# Redesigning a minibinder against an RNA 2',3'-cyclic phosphodiesterase

The target is a bacterial RNA 2',3'-cyclic phosphodiesterase.

Target sequence: MSYFLGFFPDQKANYKIRKVVGEVGRIFRDFDIPVRWVKPETFHISLYILGDHFNIIQRFLLSRKIQRISFEPFTISLGKIKLGISRKYKELVYLDINEGGEELRELLHIVRKEIPGKDSSTFVPHLTIGRVSKDLSEEEYRNLVKDIHNISKSLNIEEISFTVNEMYLVKSKQGVYSLVMKFDAKSNMLS

Starting binder: MTEEEIEDKHFKDFMEIVRKHGDDNGYTDEMEKEFKELVKKYKPLSDFAVKQIKLLMKVAKNL

A model of the two together, with the target as the first chain:
Amino acid sequence: MSYFLGFFPDQKANYKIRKVVGEVGRIFRDFDIPVRWVKPETFHISLYILGDHFNIIQRFLLSRKIQRISFEPFTISLGKIKLGISRKYKELVYLDINEGGEELRELLHIVRKEIPGKDSSTFVPHLTIGRVSKDLSEEEYRNLVKDIHNISKSLNIEEISFTVNEMYLVKSKQGVYSLVMKFDAKSNMLS
Amino acid sequence: MTEEEIEDKHFKDFMEIVRKHGDDNGYTDEMEKEFKELVKKYKPLSDFAVKQIKLLMKVAKNL
């Protein structure tokens, strides 16, 4: 069981992401390369990893801290399809972020101040769509990247956007997500 | 209803009461009244949920 703070695309964006996954999936099938594709109901952008175990008291204390965080709504637009997010995670198939990355980094800075000592890793905002389930040869990797780059250019992925106006505390257990808490953005509603 | 399903729901209900009353007021009689109503809500549904709500009330009161 792991806990994180994150954001989910709306239904319209989710549908468009599923179509992108369909197109990318053809590339991996053509190379006979197995991929564990992400279930559409779990498409998300992770902001901050909180750890593996929280009892009910720890969740209460944590949720109180997060409830004090104020943030304005902002738009995320998705970016290019990528394979490999780092040398350590070469198996990750994901969409990078075209717009909203700066807002995500600003919010992460605030969250780290409120909840220090958790995840201090380099933040690379992204939306994971799958994980390659075999070791790739250098040739396989280069050929996949080339085809992924080409199809990414043709799909207008940057038109896929959604508003972040809710942040979630998510519990993940073997790919099953539970939305433990919802935290609304600072409203632009009438006072 | 499983313990996980009940835990998530009663925890959300508890935290909504916390949010409604805010940090600045501390643990008020009004807040405690709402928590007691939450205990009554879960009493026919889950002994586990009641136990956890009462535990969270004790923690909140001592903050």

None of these binders has been made or tested; all structures and binding effects are predictions.

## Round 1: K12R

Carrying K12R, the binder is predicted to bind more strongly than the starting design. Like the lysine it replaces, Arg12 in the binder's first helix hydrogen-bonds to the backbone of target Leu179 and rests against target Val180. Its guanidinium group may suit this strand better, although the unchanged contacts do not show why. The backbone of binder Met15 also gains a hydrogen bond to target Gln67. This variant becomes the running best.

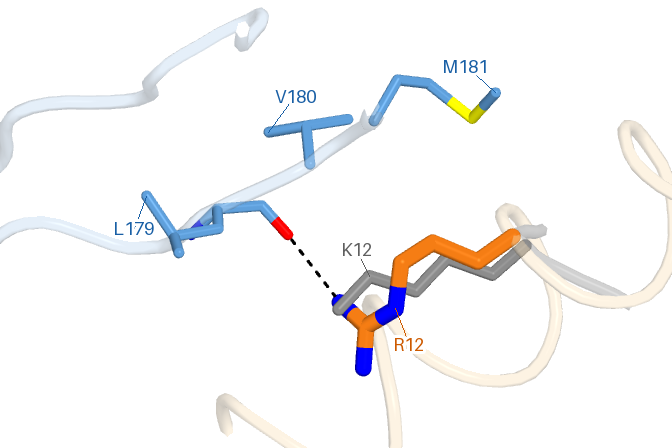
K12R beside target Leu179, Val180 and Met181, with the old side chain gray, the new one orange and target residues blue. In every panel, a dashed line is a polar contact in that particular model; some don't hold up in repeat predictions, and the text doesn't count them.

## Round 2: L63F

For L63F, the prediction is much weaker binding than the running best. Leu63, the binder's last residue, lies against target Phe60, Leu61 and Arg64, whereas the variant has no reliable docked structure. Phenylalanine is also hydrophobic, so its bulk or flat shape is the likelier problem. Leucine stays.

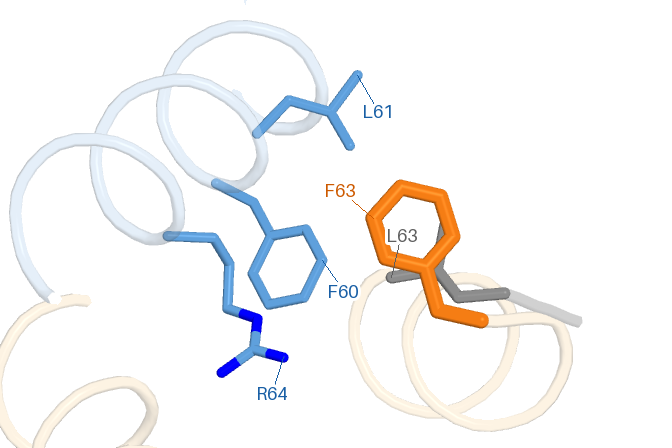
L63F with target Phe60, Leu61 and Arg64.

## Round 3: L56F

Computed binding is far weaker with L56F. Binder Leu56, in the third helix, touches target Ile56 and Phe60. With phenylalanine there, the model cannot place the binder with confidence, perhaps because the ring crowds a closely fitted surface. The change is dropped.

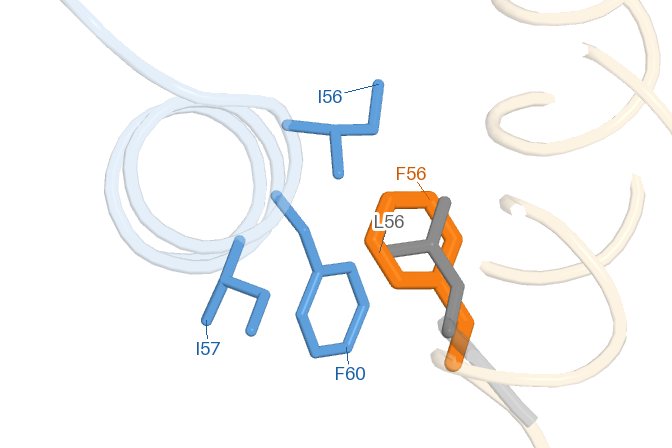
L56F overlaid on the earlier pose, with target Ile56, Ile57 and Phe60.

## Round 4: F11N+R19Y

With F11N+R19Y, the expected interaction is much weaker than that of the running best. Binder Phe11 spans target Ile56, Arg59, Phe60, Ser63, Val180 and Met181, while binder Arg19 leans on target Gln67. The variant yields no dependable pose. A small amide is probably a poor substitute for so central a ring, but the tyrosine may contribute too. Neither is kept.

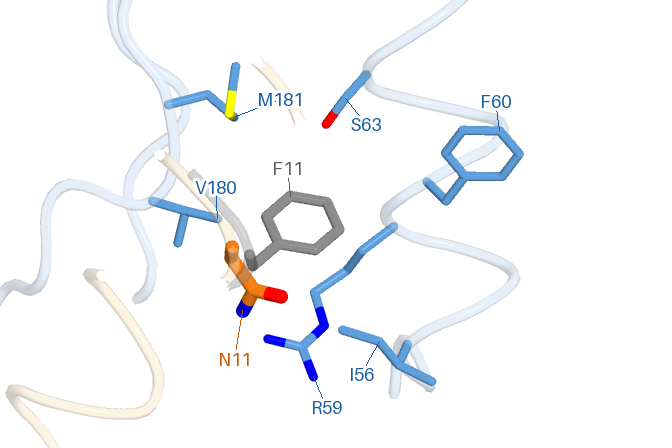
F11N overlaid on the earlier pose, with target Ile56, Arg59, Phe60, Ser63, Val180 and Met181.

## Round 5: M15F+D23V

For M15F+D23V, predicted binding improves greatly. Binder Met15 touches target Phe60, Ser63 and Met181; Phe15 keeps these partners and also packs against target Arg64 and Gln67. In the following loop, binder Asp23 gives up salt bridges to target Arg64 and Arg68, and Val23 instead contacts Gln67 and hydrogen-bonds to Arg64 through its own backbone.

Binder Val18 now reaches target Phe60, and binder Arg19 gains hydrogen bonds to target Gln67 and the Lys182 backbone. Broader packing plausibly outweighs the lost charge pairs, though the credit cannot be divided between the changes. Both enter the running best.

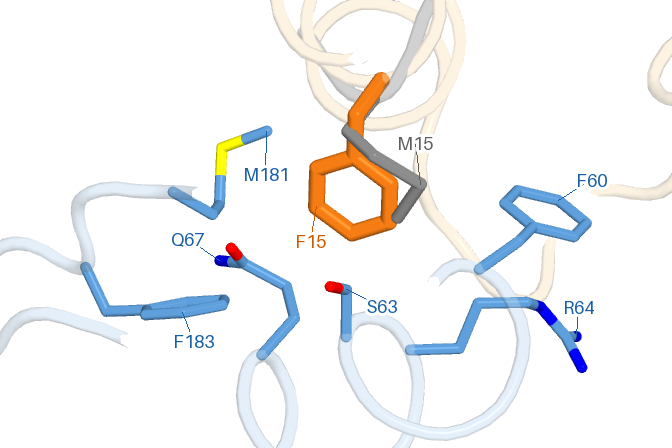
M15F with target Phe60, Ser63, Arg64, Gln67, Met181 and Phe183.

## Round 6: G26P+K43R+L45K

Computed for G26P+K43R+L45K, binding is weaker. Binder position 26 lies in a loop and positions 43 and 45 in the second helix, and none holds a lasting target contact before or after. The cause may be internal, such as proline restricting a loop that glycine leaves flexible. All three are discarded.

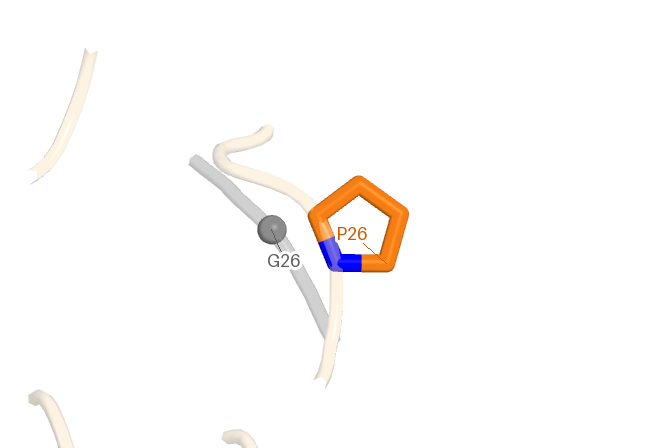
G26P, with no target residue near enough to draw.

## Round 7: F11L+F14V

Carrying F11L+F14V, the binder is predicted to interact far more weakly. Binder Phe11 and Phe14 sit one helical turn apart, and both touch target Phe60. Their replacements are hydrophobic but smaller, and no trustworthy pose emerges, suggesting that the pair leaves too much space unfilled. Both rings stay.

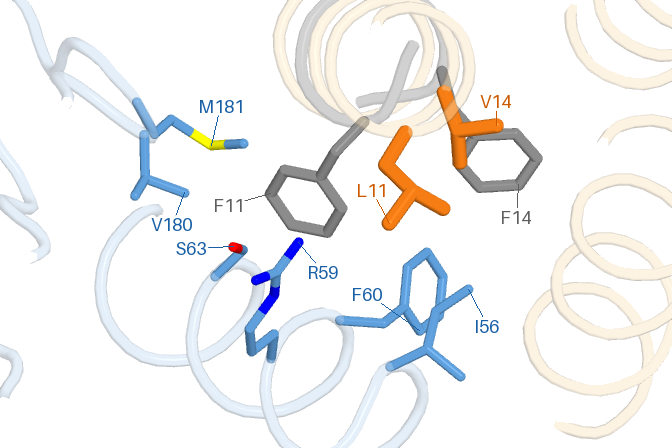
F11L+F14V with target Ile56, Arg59, Phe60, Ser63, Val180 and Met181.

## Round 8: E30D+F48S

For E30D+F48S, the prediction is essentially unchanged binding. Binder positions 30 and 48, in the second and third helices, make no persistent target contact in either form. Binder His10 picks up a contact with target Ile56 without evident benefit. The running best is unchanged.

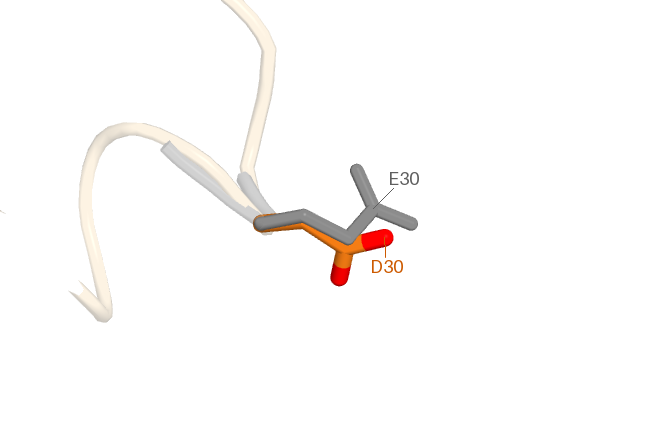
E30D, with no target residue within drawing range.

## Round 9: E4D+F15W

Computed binding falls sharply with E4D+F15W. Binder Asp4 forms a salt bridge to target Lys173 where Glu4 has no stable partner, and Trp15 touches the same five target residues as Phe15. However, binder Arg12 and Arg19 lose their hydrogen bonds to target Leu179, Gln67 and Lys182. The larger indole may push the first helix out of position, although its effect is not isolated. Neither change is kept.

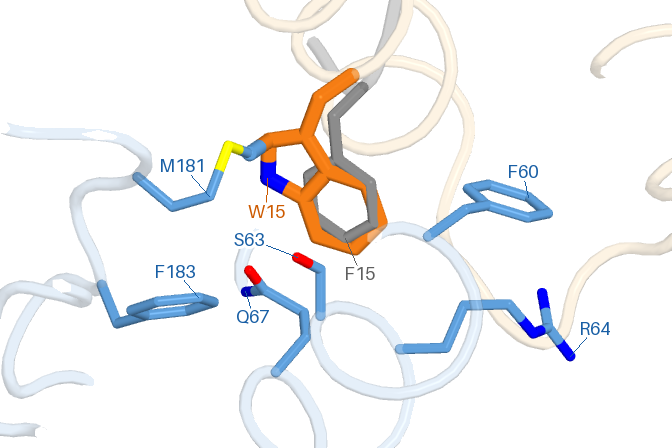
F15W with target Phe60, Ser63, Arg64, Gln67, Met181 and Phe183.

## Round 10: K9A+R19M

With K9A+R19M, the modelled interaction is weaker than that of the running best. Binder position 9 has no regular target partner either way. Binder Met19 packs against target Gln67 and Met181 but lacks arginine's hydrogen bonds to Gln67 and the Lys182 backbone, a likely source of the decline. Binder Arg12 also loses touch with target Val180. The pair is dropped.

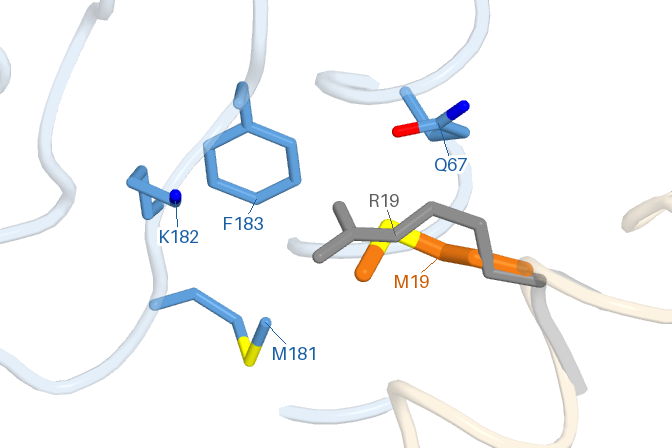
R19M with target Gln67, Met181, Lys182 and Phe183.

## Round 11: L55N

For L55N, predicted binding weakens greatly. Binder Leu55, in the third helix, meets only target Ile57, yet the variant cannot be docked reliably. A polar amide presumably suits this nonpolar contact poorly, and asparagine may also destabilize the helix. Leucine stays.

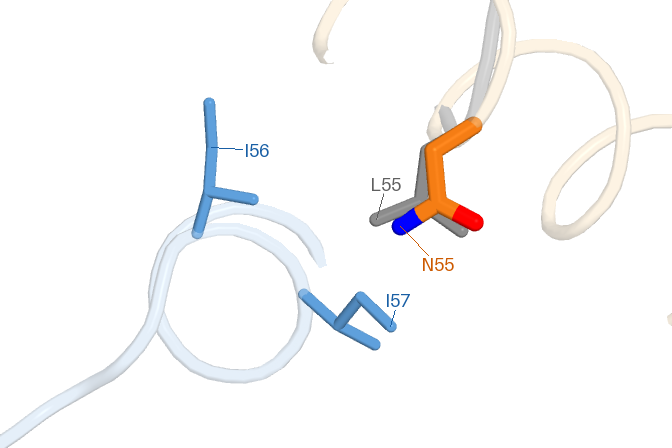
L55N overlaid on the earlier pose, with target Ile56 and Ile57.

## Round 12: H10A+T28S+F48S

Computed for H10A+T28S+F48S, binding is tighter. Binder His10 only grazes target Ile56, and Ala10 makes no lasting contact. Binder positions 28, in a loop, and 48 have no stable partners before or after. Binder Glu4 gains a salt bridge to target Lys171, which may help, but contacts at the changed sites do not explain the gain. All three changes join the running best.

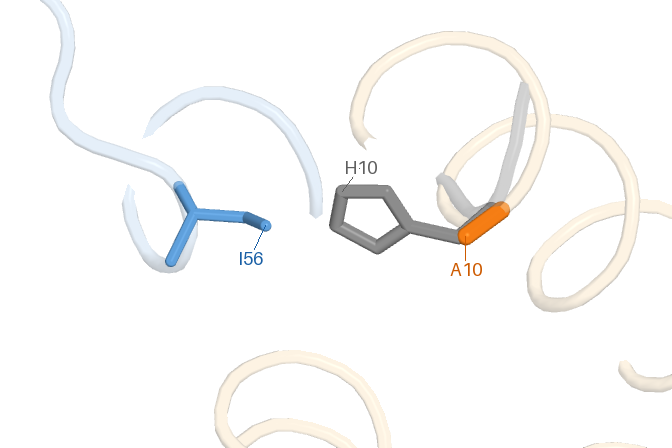
H10A beside target Ile56.

## Round 13: F15E+R19F+L55I

Carrying F15E+R19F+L55I, the binder is expected to bind far more weakly. No credible pose is found. Glu15 brings a charge to the binder position that packs between target Phe60 and Met181, and Phe19 cannot supply arginine's hydrogen bonds. Ile55 alters the shape presented to target Ile57. The first two look more disruptive, but this round cannot separate them. None is kept.

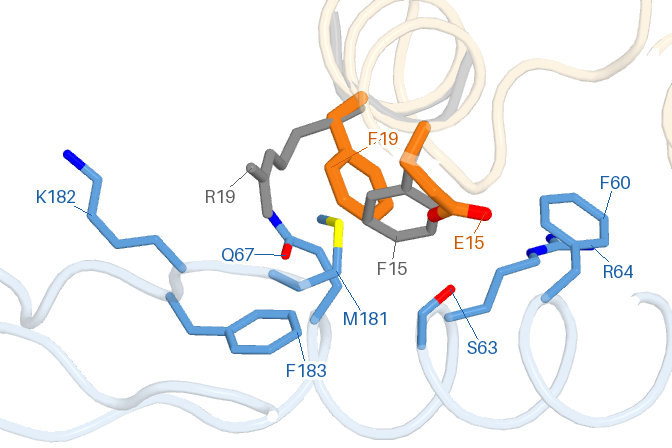
F15E+R19F with target Phe60, Ser63, Arg64, Gln67, Met181, Lys182 and Phe183.

## Round 14: F11L+L56I

For F11L+L56I, the prediction is much weaker binding. Binder Leu11 retains most of phenylalanine's partners but misses target Val180. Binder Ile56 keeps target Ile56 and Phe60 and adds Ile57, while binder Asp8 gains a salt bridge to target Arg59. The added contacts may not offset a smaller side chain at 11 or a poorer fit at 56. Both changes are dropped.

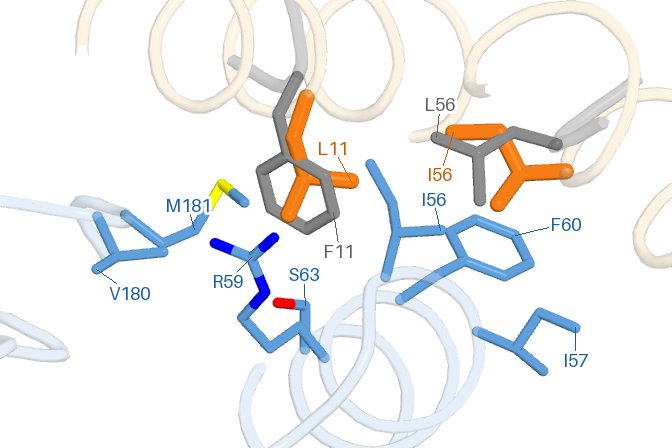
F11L+L56I with target Ile56, Ile57, Arg59, Phe60, Ser63, Val180 and Met181.

## Round 15: L55I

Computed binding is about the same with L55I. Binder Ile55 rests against target Ile57 just as leucine does. Taken with L55N, this suggests that nonpolar character matters more here than branching, and it points to the other two changes in round 13. The running best keeps leucine.

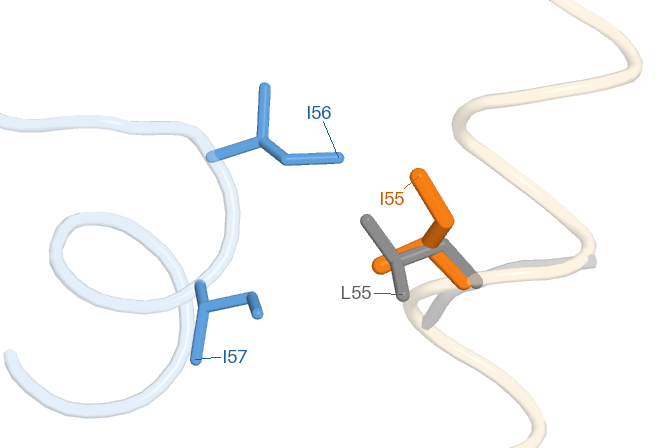
L55I with target Ile56 and Ile57.

## Round 16: F11I+F15N

With F11I+F15N, the predicted interaction is far weaker than that of the running best. Both binder rings that contact target Phe60 and Met181 are replaced, one by a smaller branched group and one by an amide. The pose becomes uncertain, probably because so much packing surface disappears at once. Neither change is kept.

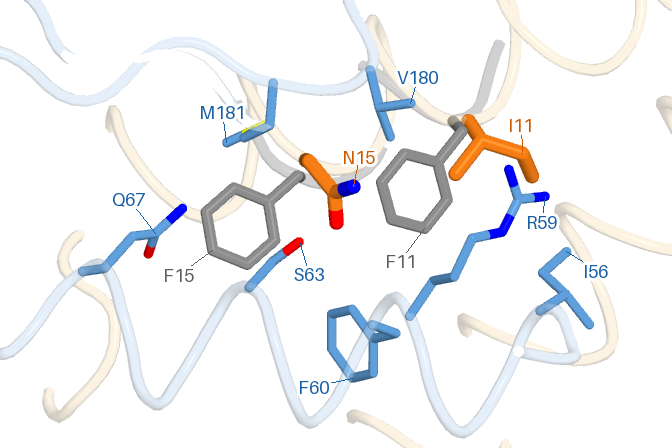
F11I+F15N with target Ile56, Arg59, Phe60, Ser63, Gln67, Val180 and Met181.

## Round 17: F11S

For F11S, predicted binding drops steeply. Binder Phe11 links target Ile56, Arg59 and Phe60 on a helix to Val180 and Met181 on a strand, and with serine no convincing pose remains. This single change isolates the position and supports the inference that it needs a large hydrophobic side chain. Phenylalanine stays.

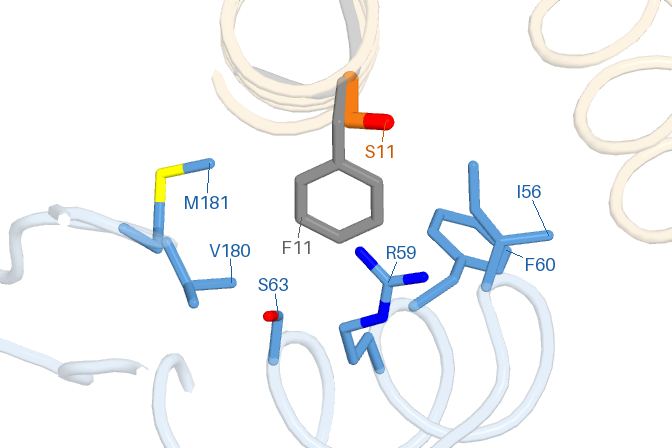
F11S overlaid on the earlier pose, with target Ile56, Arg59, Phe60, Ser63, Val180 and Met181.

## Round 18: D8E+E16K

Computed for D8E+E16K, binding is far weaker. Binder Asp8 pairs with target Lys171, but the longer Glu8 finds no stable partner. Binder Glu16 merely brushes target Met181, and Lys16 makes no lasting contact. Binder Phe11 also loses target Val180, and binder Arg12 loses Met181 and its hydrogen bond to Leu179. Altered reach, reversed charge or both may draw the first helix away from the strand. The pair is discarded.

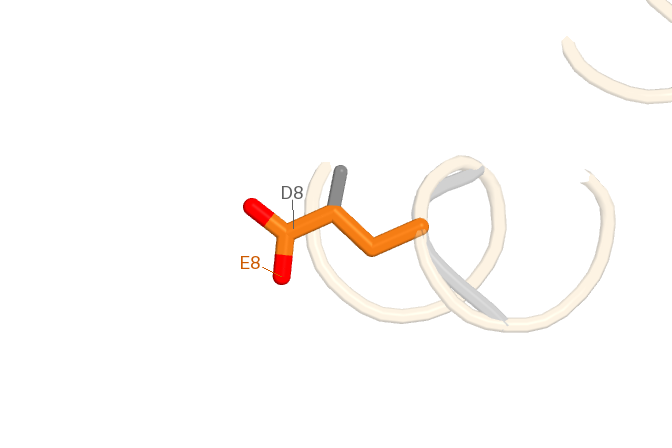
D8E, with the old binder overlaid on the new pose and no target residue near enough to draw.

## The combined design: H10A+K12R+M15F+D23V+T28S+F48S

The best design overall comes from round 12. It has a confidently modelled interface and is predicted to bind far better than the starting design.

Final binder: MTEEEIEDKAFRDFFEIVRKHGVDNGYSDEMEKEFKELVKKYKPLSDSAVKQIKLLMKVAKNL

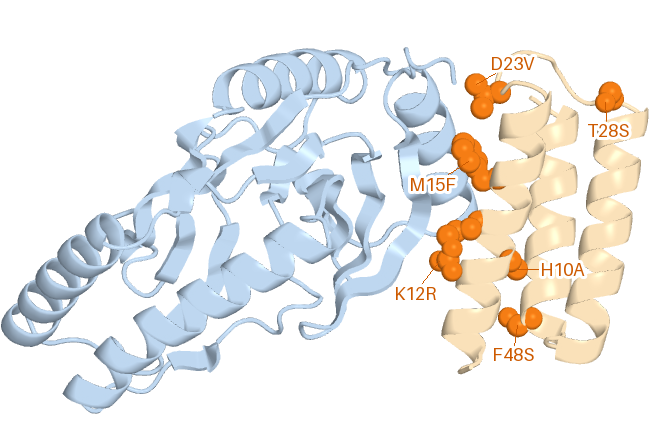
The final complex, with the target pale blue, the binder pale orange and side chains that differ from the start as orange spheres.

The predictions favor a closely fitted hydrophobic surface around target Phe60. Binder Phe11 and Phe15 bridge that helix and target Met181, supported by binder Phe14 and Val18. Binder Leu55, Leu56, Val59 and Leu63 cover the patch formed by target Ile56, Ile57, Phe60 and Leu61. Position 55 accepts isoleucine, while 56 and 63 favor leucine over phenylalanine.

Around this core, the models favor arginine at binder positions 12 and 19, donating hydrogen bonds to the backbone of target Leu179 and Lys182. Acidic groups complete the rim, with binder Glu4 and Asp8 meeting target Lys171, and binder Asp24 meeting target Arg64 and Arg68.

The predictions disfavor shrinking Phe11, putting polar groups in the core, and enlarging side chains that already fit. Variants that lose the arginines' hydrogen bonds also fare worse, even when they add a contact elsewhere.